The target, a phage protein, posed a mixed chemical problem: the site combined hydrophobic side chains with acidic residues across helices and loops. A binder had to cover the nonpolar surface while leaving nearby charges paired or solvated.

Target sequence: MSEPVDIDNDEEEFAENTLIEAIENQIANDNPPAAKATFNKLTLVGYEREEILNLMAHVLAVEIDAILEEDRAFDTQWYEAALRALPELPPEKQ

Starting nanobody (VHH) sequence: DVQLVESGGGLVQPGGSLRLSCAASESLESIAIMAWYRQGPGEQRELVAVIIGEGITAYADSVKGRFTISRDNAKNMVYLLMSNLRPEDTAVYYCNRNGRSPWGQGTQVTVSS

A model of the two together, with the target as the first chain:
């Protein structure tokens, strides 16, 4: 008999490294296009790789939280706009 | 509610491959997050792979490079292609909307020589 997880509410949450992996995959696949474009822009401006990935992961986390709260489809248009606005972070709850 | 039915499990030798299928009862177009989880004997259920939107993917470190999640919204299907399987991959595999109850029965994958 398996025991319950220590944090019962993590069934709907991603670990931080999962979010970072998702960002890395978006850049590698150039999909959505804003991911690679944003990574390249912030690199040229002088941000370190780890900092860029963390900023982009925060944008992704904002959209994921909204999806889970509102039970809706992924809003690609919003997501790409929010990525392109970095380093300015989006307001919470879109 | 979306009903999700897992299939495609079985007994396979180490190094082998399997393709798991998840059939959804409703259109997947409105469902942003689909994921595969697994639970071994006496273990916690763990995230294996997730697909977000039209192709944003992420994988557990233990399966990275070996497993591929995909979705076919026209067929209302989510897939997990598993390659280079190891005994440690032995578990019941579940398809789910990012950890939401209720869970399906899952499909058993057993990797043994």
């Amino acid at each position: 008999m398996s025991e319950p997880v220590d944090i019962d509410n993590d069934e709907e949450e991603f670990a931080e490294n999962t979010l970072i992996e998702a960002i890395e995959n978006q850049i590698a696949n150039d999909n959505p296009p804003a991911a690679k474009a944003t990574f390249n822009k912030l690199t040229l401006v002088g941000y370190e790789r780890e900092e860029i990935l963390n900023l982009m992961a925060h944008v992704l986390a904002v959209e994921i939280d909204a999806i889970l709260e509102e039970d809706r489809a992924f809003d690609t248009q919003w997501y790409e706009a929010a990525l392109r606005a970095l380093p300015e972070l989006p307001p919470e709850k879109q | 509610d979306v009903q999700l039915v897992e299939s495609g499990g079985g007994l396979v030798q180490p190094g082998g491959s399997l393709r798991l299928s998840c059939a959804a009862s409703e259109s997947l177009e409105s469902i942003a997050i689909m994921a595969w989880y697994r639970q071994g004997p006496g273990e916690q259920r763990e995230l294996v792979a997730v697909i977000i939107g039209e192709g944003i993917t992420a994988y557990a470190d233990s399966v990275k490079g070996r497993f591929t999640i995909s979705r076919d919204n026209a067929k209302n299907m989510v897939y997990l292609l598993m390659s280079n399987l190891r005994p440690e991959d032995t578990a019941v595999y579940y398809c789910n909307r990012n950890g939401r109850s209720p869970w399906g029965q899952g499909t058993q994958v057993t990797v043994s020589s």

Numbering runs sequentially along each chain and follows no antibody scheme. However plausible, the structures and binding effects described here were computed, not measured. Each trial modified the baseline, the best design up to that point.

## Trial 1: I33L/T57I

Edited by I33L/T57I, the nanobody was predicted to bind far less strongly. Its I33, in CDR1, had rested against target F14 and I67, while T57, in CDR2, had a backbone hydrogen bond to target N25. The variant had no reliable pose, and neither substitution could be blamed alone.

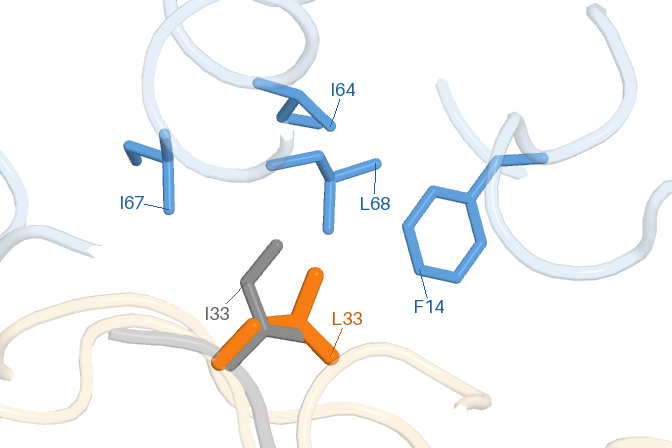
I33L near target F14, I64, I67 and L68, with the old side chain gray, the new one orange and target residues blue. Each close-up shows one of several predicted models, with close polar atoms joined by dashes; the discussion ignores those that don't recur across predictions.

## Trial 2: I33V

The computed effect of I33V on binding was strongly unfavorable. Valine kept isoleucine's branching with one carbon fewer, yet no convincing complex emerged. The fit against target F14 and I67 probably depended on both the length and shape of isoleucine.

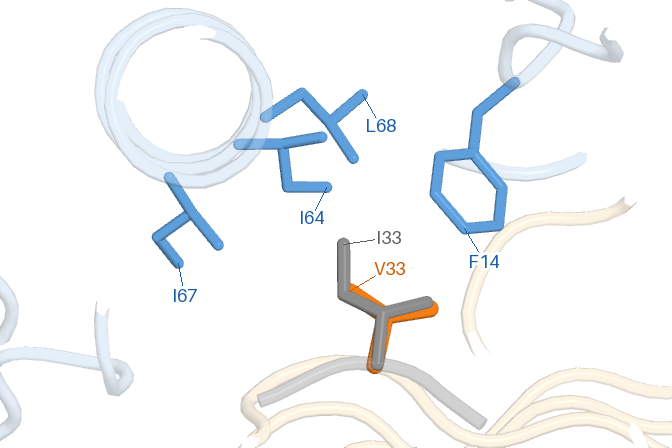
I33V beside target F14, I64, I67 and L68.

## Trial 3: S30Y/I56F

The S30Y/I56F variant was expected to bind much more weakly than the baseline. In CDR1, S30 had only grazed target R72 and A73, whereas I56 in CDR2 had lain against target Q26 and F74. Either aromatic ring may have crowded the interface, but there was no dependable pose to inspect.

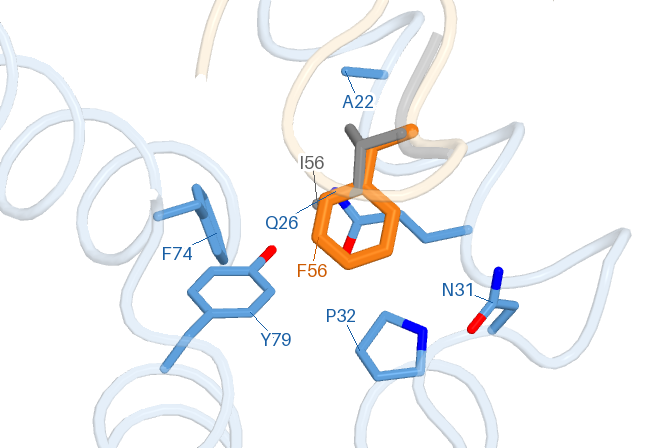
I56F among target A22, Q26, N31, P32, F74 and Y79.

## Trial 4: A32M

With A32M, the modelled complex seemed far more loosely bound. The methyl group of this CDR1 alanine had nestled against target I67, A73 and F74. The variant could not be placed reliably, which suggested too little room for methionine.

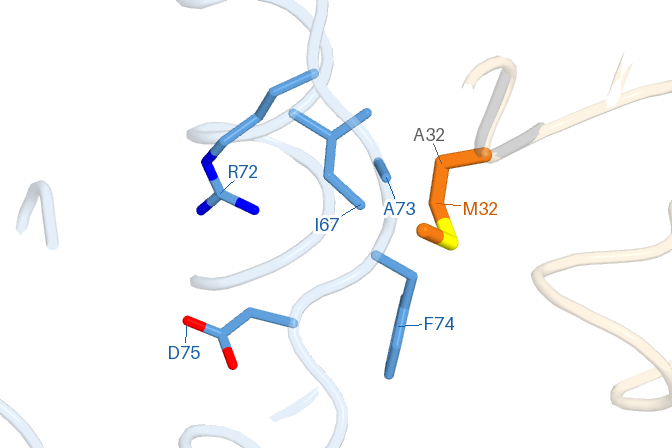
A32M laid onto the baseline pose, with target I67, R72, A73, F74 and D75.

## Trial 5: I52S

The predicted outcome of I52S was a large loss in target engagement. From CDR2, I52 had contacted target F14, I64 and F74, and without it the binding mode became uncertain. A small, polar serine was presumably poor cover for this hydrophobic patch.

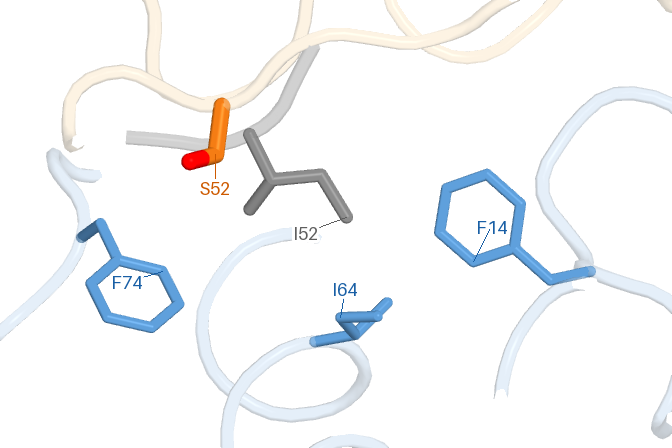
I52S laid onto the baseline pose, with target F14, I64 and F74.

## Trial 6: S30E/R100Y

Given S30E/R100Y, the binder was predicted to hold the target far less strongly. Its S30 had been marginal, but R100 in CDR3 had hydrogen-bonded to the backbone of target L68. No trustworthy pose remained. Both substitutions made the binder more negative, a plausible liability against an acidic target.

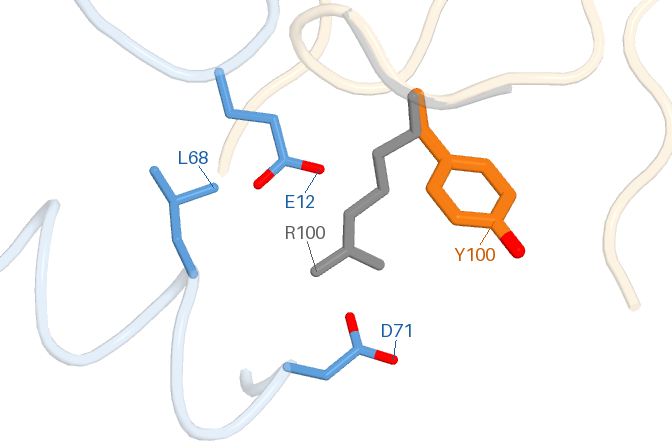
R100Y laid onto the baseline pose, with target E12, L68 and D71.

## Trial 7: A32G/G99R

The computed effect of A32G/G99R was favorable, and the variant replaced the starting design as the baseline. Binder position 32 traded its packing against target I67, A73 and F74 for a backbone-to-backbone hydrogen bond with target R72. Binder S30 gained a similar bond with target A73, as though removing the methyl let the backbones approach.

In CDR3, G99 had only brushed target E11 and E12, whereas R99 formed a salt bridge with target E13. Binder A58 lost contact with target T18. This trial alone could not divide the credit between the substitutions.

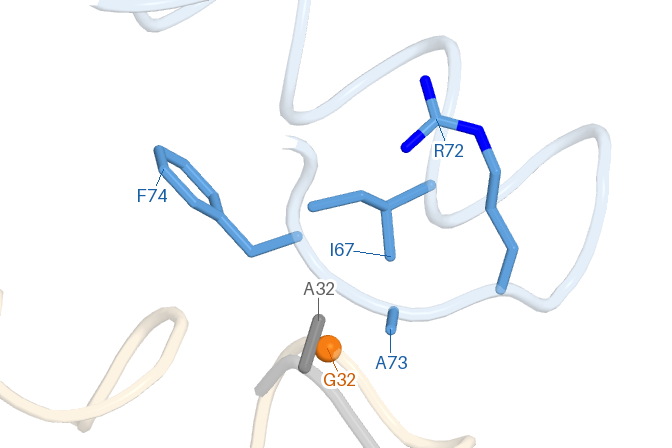
A32G beside target I67, R72, A73 and F74.

## Trial 8: R97T

The R97T variant was expected to show much weaker binding than the baseline. In CDR3, R97 had formed a salt bridge with target D71, but the short, neutral threonine found no lasting partner. The pose shifted and binder I33 lost contact with target L68, suggesting that the bridge had helped orient the nanobody.

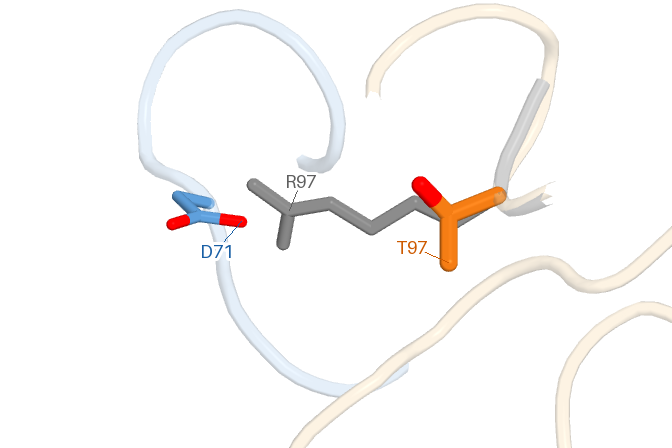
R97T with target D71.

## Trial 9: I31W

With I31W, the predicted complex appeared more loosely bound. In CDR1, I31 had only skimmed target R72 and A73, and tryptophan made no consistent contact. So small a change in contacts did not explain the loss.

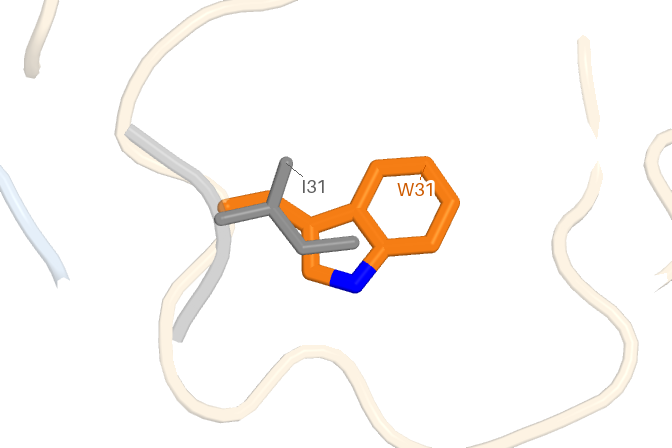
I31W, with no target residue close enough to be drawn.

## Trial 10: R99Y

The modelled outcome of R99Y was a loss in engagement. Tyrosine gave up the salt bridge to target E13 and gained no steady contact in return. An unpartnered aromatic ring may have suited this CDR3 position poorly, although that could not be separated from the lost charge.

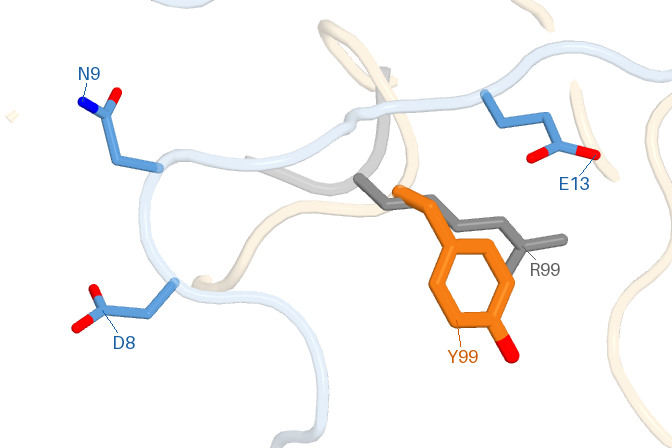
R99Y near target D8, N9 and E13.

## Trial 11: R97E

Carrying R97E, the nanobody was predicted to bind far less strongly. An acid replaced the arginine that had paired with target D71, and no reliable pose was found. As with threonine, losing the salt bridge was the likely cause, perhaps compounded here by repulsion.

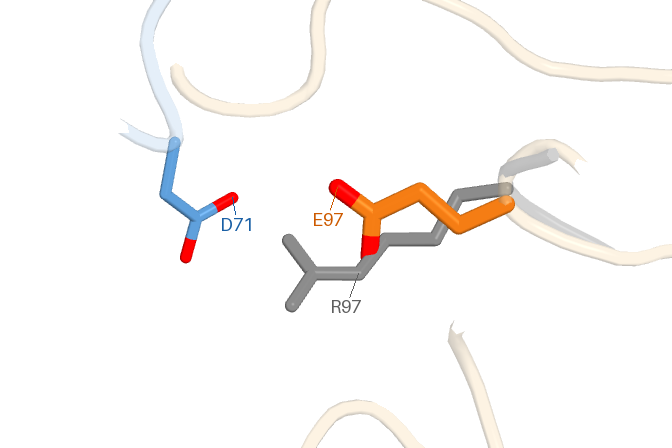
R97E laid onto the baseline pose, with target D71.

## Trial 12: V50M/G53M

The predicted effect of V50M/G53M, both in CDR2, was strongly unfavorable. Binder V50 had packed against target F14, whereas M50 merely grazed target T18. Binder M53 settled against target F74, which glycine had hardly reached.

The pose moved: binder A58 regained target T18, but binder I33 left target F14 and binder S30 lost its bond to target A73. The added bulk apparently displaced better interactions than it created.

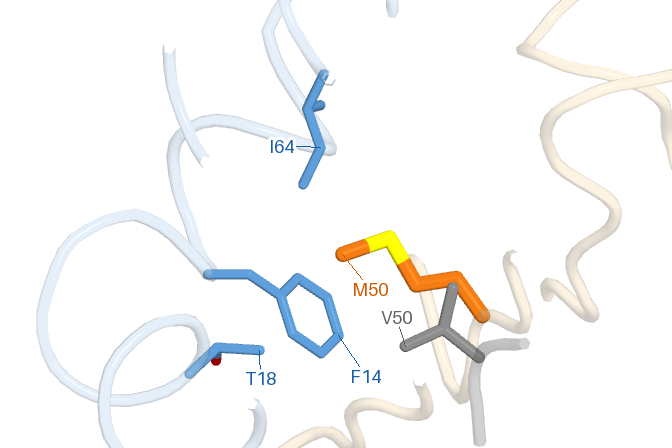
V50M beside target F14, T18 and I64.

## Trial 13: G53F/R99K

The G53F/R99K variant was expected to bind far more weakly than the baseline. Binder G53 had sat at the edge of target F74, and binder R99 had paired with target E13. Since lysine preserved the charge, bulk at position 53 was the likelier problem, but neither substitution was isolated and the pose was unresolved.

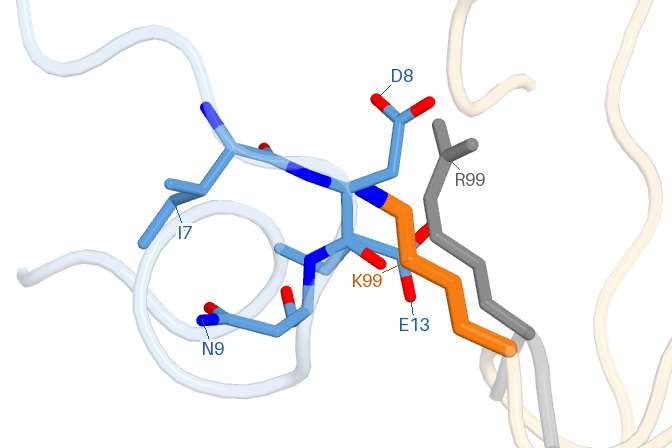
R99K laid onto the baseline pose, with target I7, D8, N9 and E13.

## Trial 14: S30N/R99P

With S30N/R99P, the modelled complex seemed more tightly bound, and both substitutions were carried forward. Binder N30 kept serine's backbone bond with target A73, while P99 gave up the salt bridge and only brushed target E13.

Elsewhere, binder L47 and A58 picked up contacts with target F14 and T18, respectively, and binder N98 gained a hydrogen bond to the backbone of target L68. Proline may have steadied CDR3 enough to offset the lost bridge, but asparagine could also have contributed.

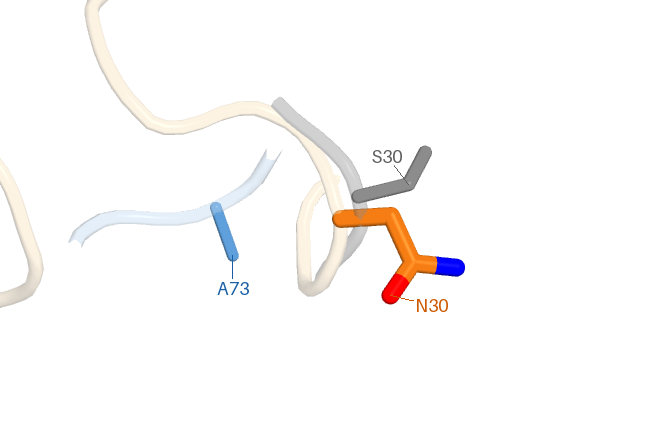
S30N with target A73.

## Trial 15: G55V

The predicted outcome of G55V was improved engagement, making this variant the baseline. The CDR2 glycine had made no steady contact, whereas valine lay against target N31, and neighbouring binder I56 now reached target Y79. A compact side chain here seemed to extend the packed surface.

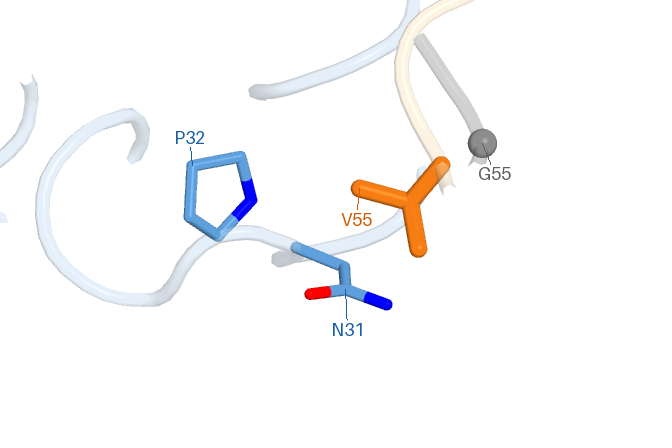
G55V beside target N31 and P32.

## Trial 16: G32A

Edited by G32A, the binder was predicted to bind far less strongly. Alanine again packed against target I67, A73 and F74, in place of the backbone bond with target R72. Binder I52, I56 and N98 lost contact with target L60, P32 and L68, respectively. This reversion isolated the value of glycine in this baseline and suggested that even a methyl group acted as a wedge.

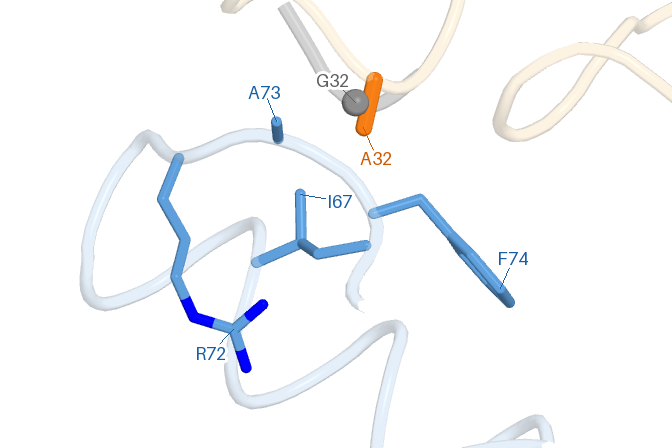
G32A beside target I67, R72, A73 and F74.

## Trial 17: N30K/G32M

The computed effect of N30K/G32M was strongly unfavorable. Binder N30 and G32 had bonded to the backbone of target A73 and R72, respectively, and the variant adopted no dependable pose. Crowding at position 32 would fit the earlier trials, although a cost from lysine could not be excluded.

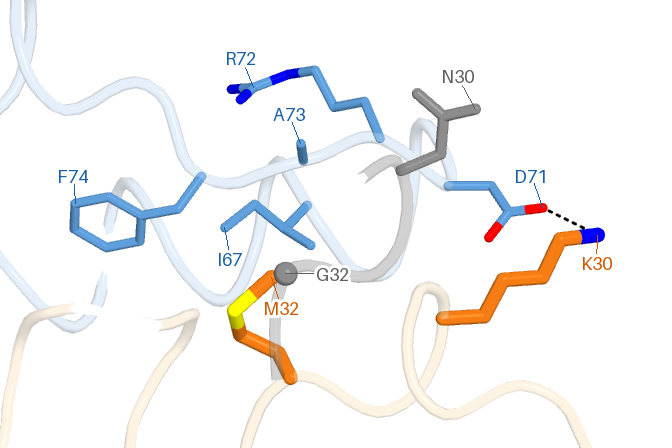
N30K/G32M near target I67, D71, R72, A73 and F74.

## The final design and the target's preferences

The best design came from trial 15. It differed from the start by S30N/A32G/G55V/G99P and was predicted to bind far better, with a confidently modelled interface.

Final sequence: DVQLVESGGGLVQPGGSLRLSCAASESLENIGIMAWYRQGPGEQRELVAVIIGEVITAYADSVKGRFTISRDNAKNMVYLLMSNLRPEDTAVYYCNRNPRSPWGQGTQVTVSS

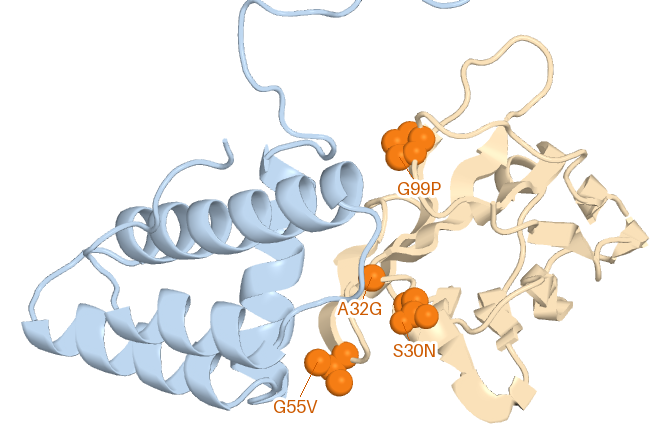
The final complex, with the target pale blue, the binder pale orange and side chains that differ from the start as orange spheres.

The predictions favored a close backbone approach by CDR1, with glycine at binder position 32 and hydrogen bonds to target R72 and A73. They also favored branched aliphatic side chains on the binder: I33 against target F14, I64, I67 and L68; V50 against target F14; I52 against target L60, I64 and F74; V55 against target N31; and I56 against target Q26, P32, F74 and Y79.

Among the charges, the clearest preference was for arginine at binder position 97, facing target D71. Binder K64 and R100 formed salt bridges with target E21 and E13 in the final model, though neither was tested alone, and binder position 99 did not need a charge.

The predictions argued against any side chain at binder position 32, shortening I33, making I52 small and polar, removing the positive charge at 97, and placing tryptophan at 31 or tyrosine at 99. On the less certain evidence of paired substitutions, they also favored avoiding extra bulk at binder positions 50, 53 and 56.